# Redesigning an antibody Fv against a bacterial archease

The target was a bacterial archease: MYRFLEHTADFKIQVIADSLEDLFKESVLALNEFLNPTLGGKTKEEEITLTSENLELLYIDFLSQILTKVYIEKMIFEAVDIKLDLEKNFLTAKLKGIEFKKITKDIKAVTYHQIKIENINGKYLGEFIIDV

The starting Fv, with each chain numbered sequentially: VH: EVQLQQSGAELVRPGASVKLSCTASGFDITDARMHWVKQRPEQGLEWIGRILPSYGDTRYAPKFQDKATITADTSSNTAYLQLSSLTSEDTAVYYCTRSLIGIAGVLDYWGQGTTLTVSS VL: DIQMTQTTSSLSASLGDRVTISCRASQDVGHQLNWYQQKPDGTVKLLIYYIDRLHSGVPSRFSGSGSGTDYSLTISNLEQEDIATYFCQQGGLSGYTFGGGTKLEIK

Predicted starting complex, target first:
Amino acid sequence: MYRFLEHTADFKIQVIADSLEDLFKESVLALNEFLNPTLGGKTKEEEITLTSENLELLYIDFLSQILTKVYIEKMIFEAVDIKLDLEKNFLTAKLKGIEFKKITKDIKAVTYHQIKIENINGKYLGEFIIDV
Amino acid sequence: EVQLQQSGAELVRPGASVKLSCTASGFDITDARMHWVKQRPEQGLEWIGRILPSYGDTRYAPKFQDKATITADTSSNTAYLQLSSLTSEDTAVYYCTRSLIGIAGVLDYWGQGTTLTVSS
Amino acid sequence: DIQMTQTTSSLSASLGDRVTISCRASQDVGHQLNWYQQKPDGTVKLLIYYIDRLHSGVPSRFSGSGSGTDYSLTISNLEQEDIATYFCQQGGLSGYTFGGGTKLEIK
């Protein structure tokens, strides 16, 4: 009898920012740093619009859509403007993307597990787990 | 080849204004952020602010909000720093530098610097 | 406002030495900590970004380390061209701040 033991290469990412908008922007930069890209090629501007059931789901849905775009379009993105409507759970983001030649690490998913957004003394803490 | 070519040295009187320029080659400034950094003699580097030319968005360090105006002309691939109401405290070397989209917070290429002298 | 402190303003070492330059932040700056070299002629170049990543063309004798509030730049096997002032910088979205610089001189 033999068995396979599961080995999970998960990472928890913690982001601290002065505003919710900057929390979302910094979180995209954290994904970019993890992927460790070599940039080069064309750039483009894109806009995305999202709605979700609450702020924490909106955060993960946003990061997941960015990650999907990275792999589909073969680009690294930055959120250059974020507009949040917390009453409607609505987000509009202006993105700037740049083609990458390679990435040296992969992110399989941004997970909904243990998501957290807190306001601590006028700063925002965001935490999420990436599956690699 | 990424290069940032800055305008020449300036000698100006107190109370005047000056406009410094930084022309990029090897990249389009709409694909980056353009920053300005001040260095006084015997002092460190001070970040003044930056412009995101593709959106026209600017940010300034609080110290420079009433002193500096950063603009860009995308057709000439040039960023500008305007300094107003000059005093002897504005005598410094001024650098332009860039940060790339996607890896913000990193100033990867610097101009040669422009010396500004405000003579009292 | 995030303060970056380099308590050593100048430092002397011999060729071939291993030199460590320290930088302290007033708060945790995460991974957005960078190092720059300013040559005596005023030329400024990026050395290391995101704590420990070498910029293209930077010799491998340069390395970075640290976390939280305490960061270091290390130069192994010191060479004549390493005469410069070294600055740390935090790159947060709210605005950038630099350390006061450490001037490196060779005996």
């Amino acid at each position: 009898m033999y068995r396979f033991l599961e080995h999970t290469a998960d990472f928890k990412i913690q982001v601290i920012a002065d505003s919710l908008e900057d929390l979302f922007k910094e979180s995209v930069l954290a994904l970019n740093e993890f992927l460790n890209p070599t940039l080069g090629g064309k750039t483009k501007e894109e806009e995305i619009t999202l709605t979700s059931e609450n702020l924490e789901l909106l955060y993960i849905d946003f990061l997941s859509q960015i990650l999907t775009k990275v792999y589909i379009e073969k680009m690294i993105f930055e959120a250059v403007d974020i507009k949040l409507d917390l009453e409607k759970n609505f987000l509009t983001a202006k993105l700037k993307g740049i083609e990458f030649k390679k990435i040296t690490k992969d992110i399989k998913a941004v997970t909904y597990h243990q998501i957290k957004i807190e306001n601590i003394n006028g700063k925002y803490l965001g935490e999420f787990i990436i599956d690699v | 080849e990424v290069q940032l070519q800055q305008s020449g040295a300036e000698l100006v009187r107190p109370g005047a204004s000056v406009k410094l320029s930084c022309t990029a080659s090897g990249f389009d400034i709409t694909d980056a952020r353009m920053h300005w950094v001040k260095q006084r003699p015997e002092q460190g580097l001070e970040w003044i602010g930056r412009i995101l030319p593709s959106y026209g968005d600017t940010r300034y360090a609080p110290k420079f909000q009433d002193k500096a105006t950063i603009t860009a002309d995308t057709s000439s691939n040039t960023a500008y720093l305007q300094l107003s109401s000059l005093t002897s405290e504005d005598t410094a070397v001024y650098y332009c530098t860039r940060s790339l989209i996607g890896i913000a917070g990193v100033l990867d290429y610097w101009g040669q610097g422009t010396t500004l002298t405000v003579s009292s | 406002d995030i303060q970056m402190t380099q308590t050593t303003s100048s430092l002397s070492a011999s060729l071939g030495d291993r030199v460590t330059i320290s930088c302290r932040a007033s708060q945790d700056v995460g991974h957005q900590l960078n190092w720059y070299q300013q040559k005596p002629d005023g030329t400024v170049k990026l050395l290391i970004y995101y704590i420990d990543r070498l910029h293209s063309g930077v010799p491998s004798r340069f390395s970075g380390s640290g976390s939280g509030t305490d960061y270091s730049l290390t130069i192994s096997n010191l060479e004549q061209e390493d005469i410069a002032t070294y600055f740390c910088q935090q790159g947060g979205l709210s605005g950038y701040t630099f350390g006061g610089g450490t001037k490196l001189e060779i005996k």

All structures and binding effects described here were computed, and none was measured.

## 1. Heavy-chain S54A

Heavy-chain Ser54, in CDR-H2, only grazed the target's Glu45 and Lys96. The S54A variant was predicted to bind far less tightly than the starting baseline and was dropped. It yielded no reliable pose to inspect. A polar group may matter beside these charged residues, but such faint contacts do not explain so large a loss.

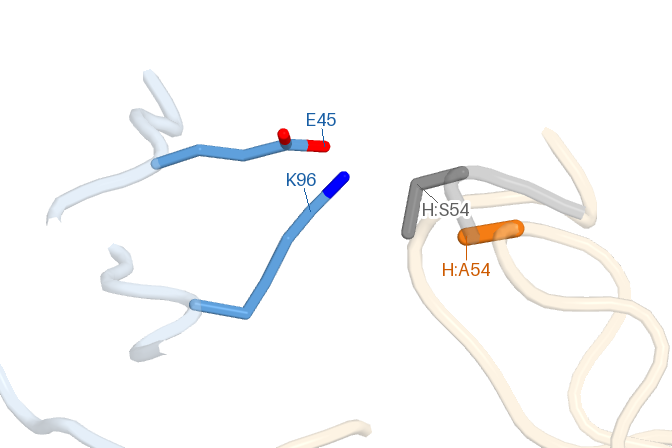
Heavy-chain S54A near the target's Glu45 and Lys96, with the old side chain in gray, the new one in orange and target residues in blue. The close-ups each come from a single predicted structure, whose polar contacts are dashed; the text goes by what most predictions agree on, which may be fewer bonds.

## 2. Heavy-chain A104P

Heavy-chain Ala104, in CDR-H3, rested against Leu29 on a target helix. With A104P, predicted affinity went up, and the variant became the baseline.

Pro104 kept the Leu29 contact and also reached the target's Glu78, on a strand. Its ring probably filled the space better while stiffening the loop. Elsewhere, light-chain Arg53 gained packing on the target's Asn36, while heavy-chain Tyr55 and light-chain Leu93 lost theirs on the target's Lys94 and Asp22, respectively.

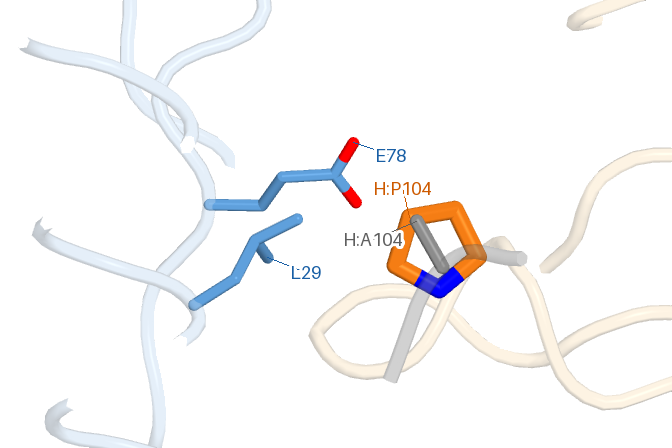
Heavy-chain A104P with the target's Leu29 and Glu78.

## 3. Heavy-chain G102N

Heavy-chain Gly102, also in CDR-H3, hydrogen-bonded through its backbone to the target's Asn32 and Glu78. Modelled binding was impaired by G102N, so glycine stayed.

Asn102 kept the backbone bond to Glu78, hydrogen-bonded to Asn32 and packed against the target's Asn32 and Ile76. Some CDR-H2 contacts appeared too. However, heavy-chain Ile103 came off the target's Leu39, and light-chain Arg53 lost its hydrogen bonds to the target's Glu33 and Asn36. Accommodating a side chain here seems to have unsettled the surrounding fit.

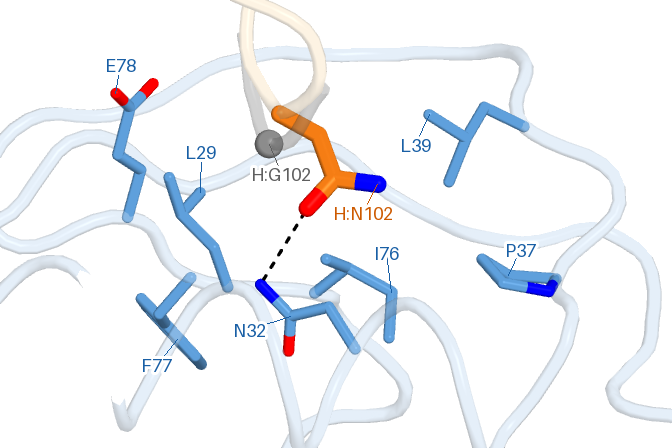
Heavy-chain G102N among target residues including Asn32, Leu39, Ile76 and Glu78.

## 4. Heavy-chain G102S

G102S put a smaller side chain on the same heavy-chain glycine, whose backbone bridged the target's Asn32 and Glu78. This replacement weakened predicted binding and was set aside.

Ser102 held on to Glu78 but lost the bond to Asn32. Together with the asparagine result, this suggests that the loop needs the close approach, or the backbone angles, that glycine allows.

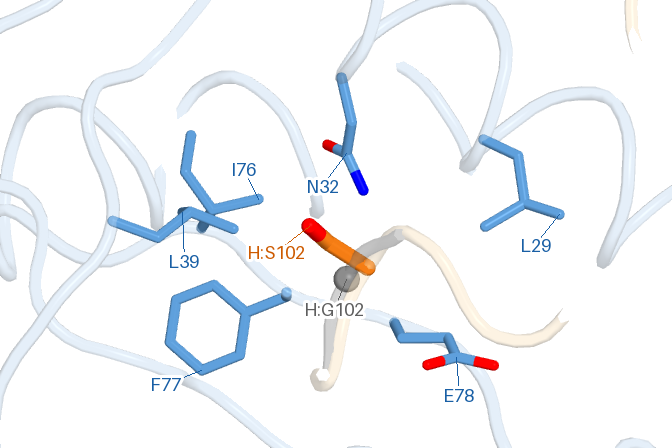
Heavy-chain G102S among target residues including Leu29, Asn32, Ile76 and Glu78.

## 5. Heavy-chain L52W

Heavy-chain Leu52, in CDR-H2, packed against Val80 on a target strand. Affinity was expected to increase with L52W, which was carried forward.

Trp52 still lay on Val80, and nearby heavy-chain Tyr55 gained a hydrogen bond to the target's Glu45. The broad indole probably covered this hydrophobic spot more fully and may have helped position the tyrosine.

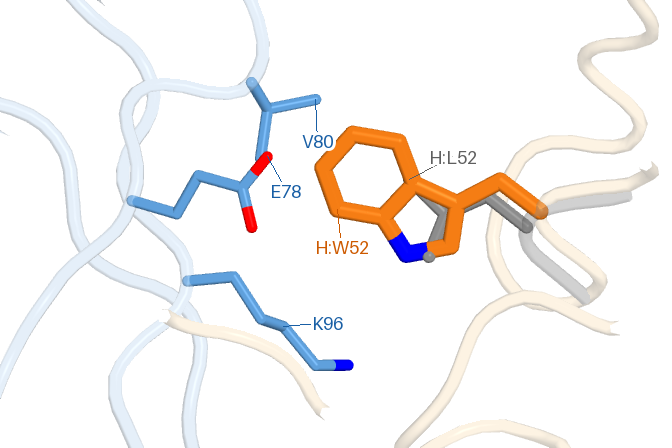
Heavy-chain L52W with the target's Glu78, Val80 and Lys96.

## 6. Light-chain R53N

Light-chain Arg53, in CDR-L2, packed against the target's Glu33 and Asn36, hydrogen-bonding to Asn36 and to the Glu33 backbone. It also sat near the like charge of the target's Lys105. The R53N variant was predicted to bind less tightly than the baseline and was discarded.

Asn53 merely brushed Asn36. It was apparently too short to replace the arginine's contacts, and any relief from repulsion by Lys105 did not compensate.

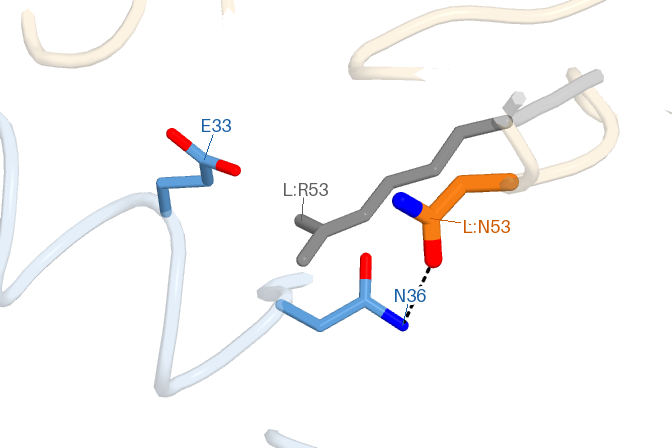
Light-chain R53N with the target's Glu33 and Asn36.

## 7. Light-chain L93Y

Light-chain Leu93, in CDR-L3, lay against Glu26 and Leu29 on the target helix. Computed affinity was about level after L93Y, and the baseline stood.

Tyr93 made no persistent contact with the target, while heavy-chain Ile101 picked up packing on the target's Ile98. Either that gain offset the loss or the leucine had contributed little.

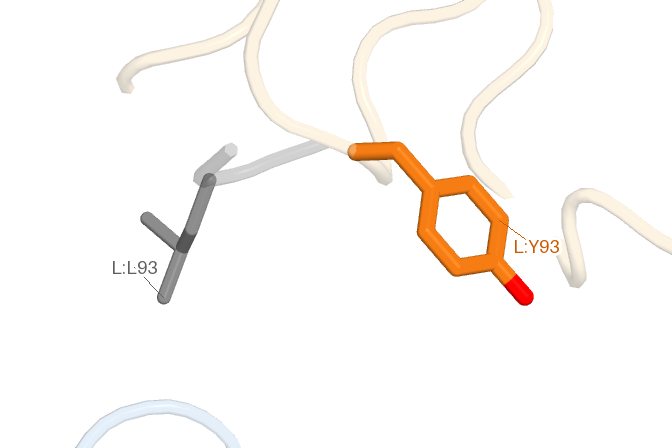
Light-chain L93Y, with the old binder overlaid on the new pose and no target residue close enough to draw.

## 8. Heavy-chain S54T

In the current baseline, heavy-chain Ser54 hydrogen-bonded to the target's Lys96. Predicted binding was essentially preserved with S54T, which was not adopted.

Thr54 made the same bond, and the backbone of heavy-chain Thr30 also engaged Lys96. Threonine keeps the hydroxyl that alanine lacked, which supports the idea that this position needs a polar partner for the lysine.

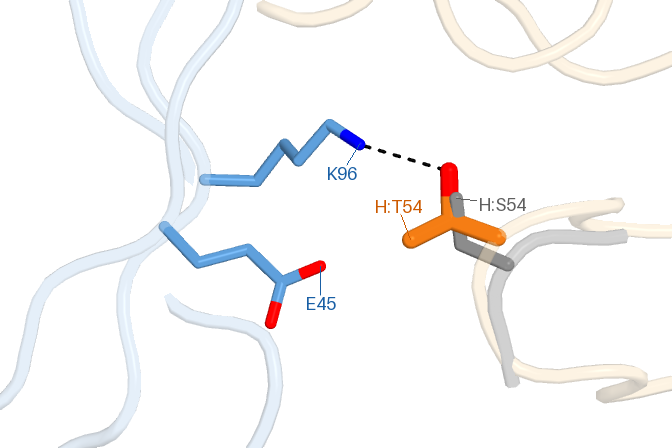
Heavy-chain S54T with the target's Glu45 and Lys96.

## 9. Light-chain Y50T

Light-chain Tyr50, in CDR-L2, packed against the target's Glu33. Introducing Y50T had little effect on modelled binding, and tyrosine was retained.

Thr50 both packed on Glu33 and hydrogen-bonded to it, and light-chain Tyr49 gained a bond to the target's Asn36. Against that, light-chain His31 let go of Glu33, and heavy-chain Pro104 came off the target's Glu78. The gains and losses appear to have cancelled.

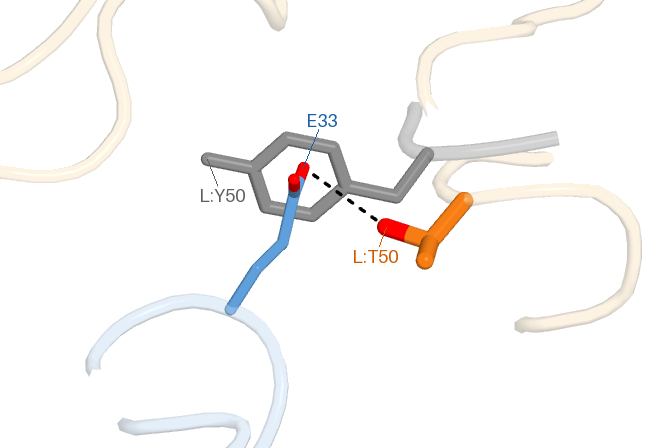
Light-chain Y50T with the target's Glu33.

## 10. Heavy-chain S54D

S54D placed a carboxylate at heavy-chain position 54, where the serine hydroxyl was bonded to the target's Lys96. The calculation pointed to higher affinity, and this became the baseline.

Asp54 formed a salt bridge with Lys96, which seemingly outweighed its closeness to the target's negative Glu45. The series now made chemical sense: predicted binding was poor with no polar group, intermediate with a hydroxyl and strongest with a charge complementary to the lysine.

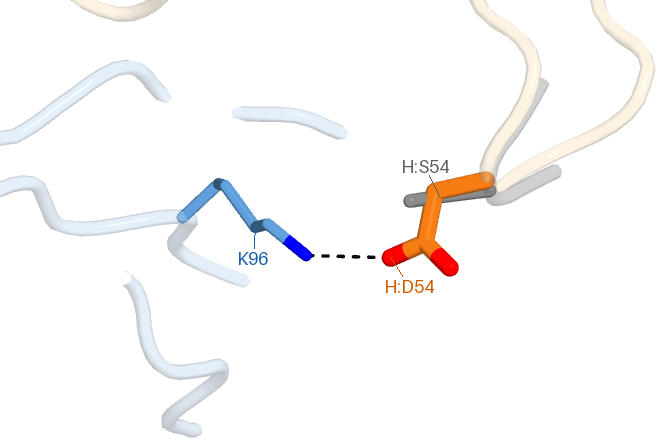
Heavy-chain S54D with the target's Lys96.

## 11. Heavy-chain R33H

Heavy-chain Arg33, in CDR-H1, formed a salt bridge with the target's Glu78. The R33H variant was predicted to bind more tightly than the baseline and replaced it.

His33 hydrogen-bonded to Glu78 and packed against it, and heavy-chain Trp52 gained contact with the target's Ala79. The compact ring may have left the tryptophan more room to settle while still giving the glutamate a partner. That apparently outweighed both the lost salt bridge and the approach of heavy-chain Arg59 to the target's like-charged Lys25.

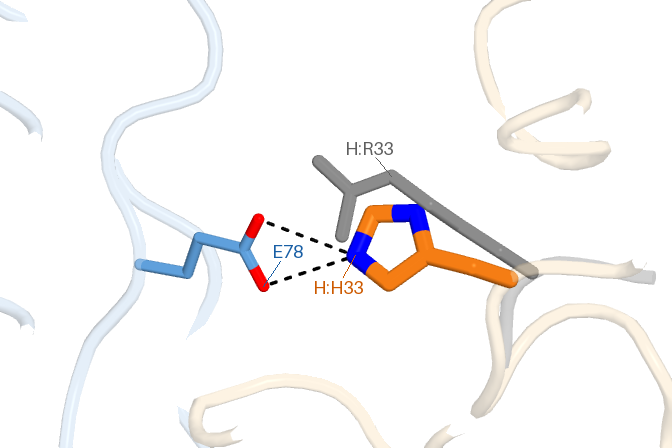
Heavy-chain R33H with the target's Glu78.

## 12. Light-chain L93Y in the updated baseline

Light-chain Leu93 now packed on the target's Lys25, Glu26 and Leu29, with a backbone hydrogen bond to Glu26. When L93Y was tried in this setting, predicted affinity stayed roughly flat, and leucine remained.

Tyr93 again had no lasting contact, and this time nothing was gained elsewhere. The leucine's contacts therefore probably counted for less than their extent suggested.

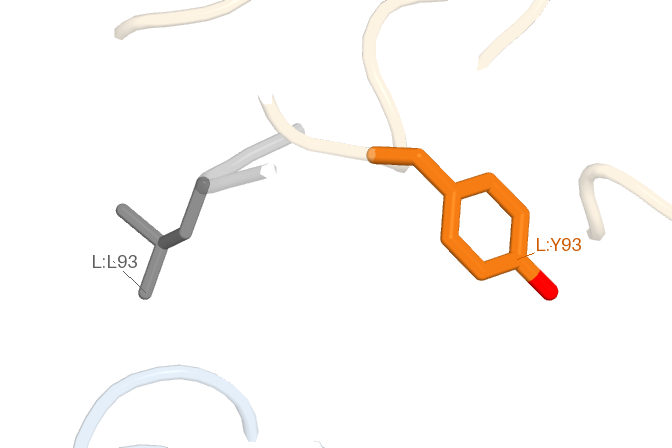
Light-chain L93Y, with the old binder superposed on the new pose and no target residue near enough to show.

## 13. Heavy-chain A32G

Heavy-chain Ala32, in CDR-H1, had no consistent contact with the target. Computed binding was improved by A32G, and the replacement was kept.

Gly32 made no steady contact either, and neighbouring heavy-chain Asp31 lost its hydrogen bond and packing with the target's Thr43. The contacts do not explain the gain, although glycine might have let the loop relax.

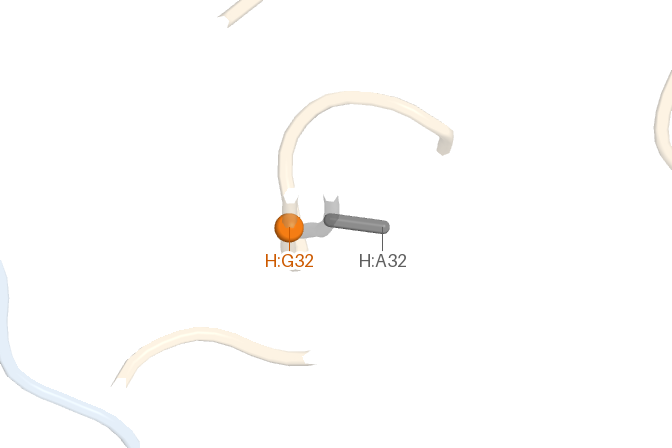
Heavy-chain A32G, with no target residue close enough to draw.

## 14. Light-chain Y50K

Y50K put a positive charge at light-chain position 50, where the tyrosine rested on the target's Glu33. The replacement impaired predicted binding and was not kept.

Lys50 packed on Glu33 and formed a salt bridge with it, but light-chain Arg53 lost its own packing there. Since the small, neutral threonine was tolerated, the problem was probably less the missing ring than a second long, positive side chain competing with the arginine.

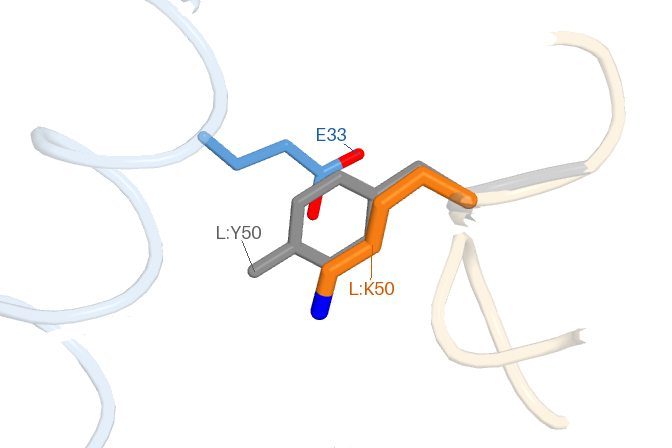
Light-chain Y50K with the target's Glu33.

## 15. Heavy-chain Y55K

Heavy-chain Tyr55, in CDR-H2, hydrogen-bonded to the target's Glu45 and packed across its Glu45, Val80 and Lys96. Affinity was expected to fall steeply with Y55K, and the baseline was unchanged.

Lys55 made a salt bridge to Glu45 but reproduced none of the packing, and heavy-chain Trp52 lost contact with the target's Glu78 and Ala79. Minor gains elsewhere did not make up for this. Losing the ring probably loosened CDR-H2, and a positive charge may have been unwelcome near the target's Lys94 and Lys96.

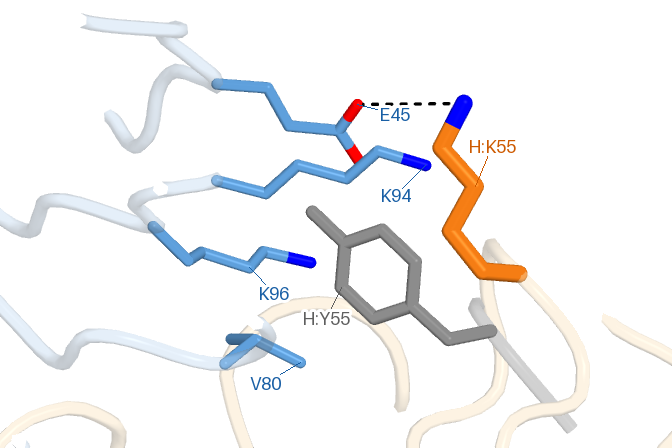
Heavy-chain Y55K with the target's Glu45, Val80, Lys94 and Lys96.

## 16. Heavy-chain Y55E

Y55E substituted the opposite charge for the same heavy-chain tyrosine, which spanned the target's Glu45, Val80 and Lys96. This variant was predicted to bind less tightly than the baseline, though the loss was smaller than with lysine, and it was dropped.

Glu55 formed salt bridges with the target's Lys94 and Lys96 and kept the packing on Val80 and Lys96. It faced the like charge of Glu45, however, and heavy-chain Trp52 again lost the target's Ala79. On this mixed-charge patch, either charge risks repulsion, whereas tyrosine can offer a hydrogen bond and a broad surface without it.

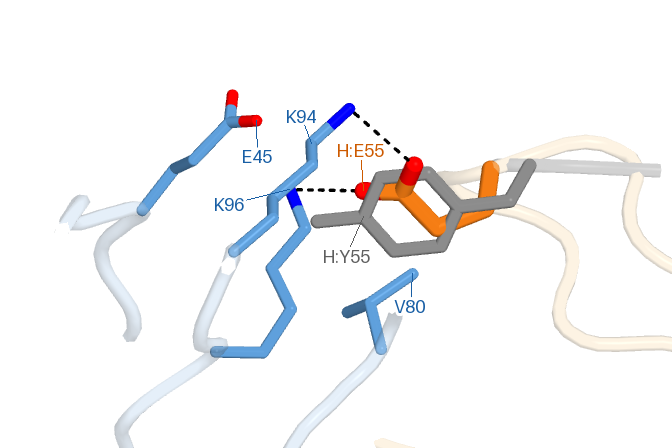
Heavy-chain Y55E with the target's Glu45, Val80, Lys94 and Lys96.

## The final design and what the target wants

The best design was the variant from trial 13, which carried heavy-chain A32G, R33H, L52W, S54D and A104P with the light chain unchanged. It was predicted to bind far more tightly than the starting Fv, with a confidently modelled interface.

Its sequences were: VH: EVQLQQSGAELVRPGASVKLSCTASGFDITDGHMHWVKQRPEQGLEWIGRIWPDYGDTRYAPKFQDKATITADTSSNTAYLQLSSLTSEDTAVYYCTRSLIGIPGVLDYWGQGTTLTVSS VL: DIQMTQTTSSLSASLGDRVTISCRASQDVGHQLNWYQQKPDGTVKLLIYYIDRLHSGVPSRFSGSGSGTDYSLTISNLEQEDIATYFCQQGGLSGYTFGGGTKLEIK

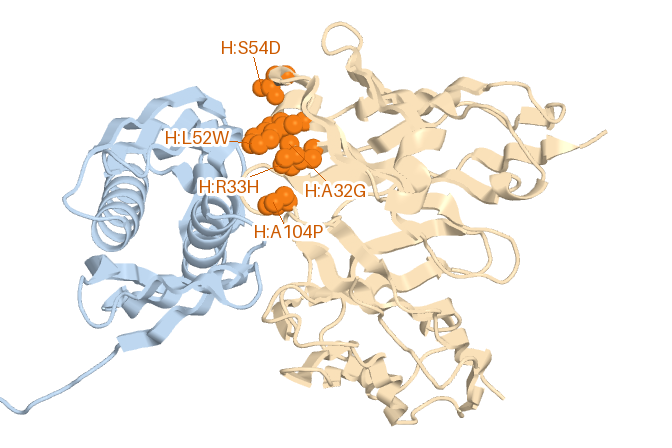
The final complex, with the target in pale blue, the binder in pale orange and side chains that differ from the start as orange spheres.

On the target's strands, the predictions favored aromatic cover over Val80 from heavy-chain Trp52 and Tyr55, with the tyrosine also bonding to the target's Glu45. They preferred aspartate at heavy-chain 54 opposite the target's Lys96, and a compact histidine at heavy-chain 33 against its Glu78. Glycine was favored at heavy-chain 32 for reasons that remained unclear.

Between the strands and the helix, they favored glycine at heavy-chain 102, bonding through its backbone to the target's Asn32 and Glu78, and proline at heavy-chain 104 against its Leu29. Heavy-chain Leu100, Ile101 and Ile103 added hydrophobic packing around the target's Leu39 and Ile98, but were never varied. In the light chain, the long Arg53 mattered at the target's Glu33 and Asn36, while position 50 accepted tyrosine or threonine and position 93 leucine or tyrosine.

The predictions argued against a side chain at heavy-chain 102, loss of the polar group at heavy-chain 54, either charge at heavy-chain 55, a short residue at light-chain 53 and lysine at light-chain 50. A new salt bridge improved predicted binding only where it left the neighbouring packing intact.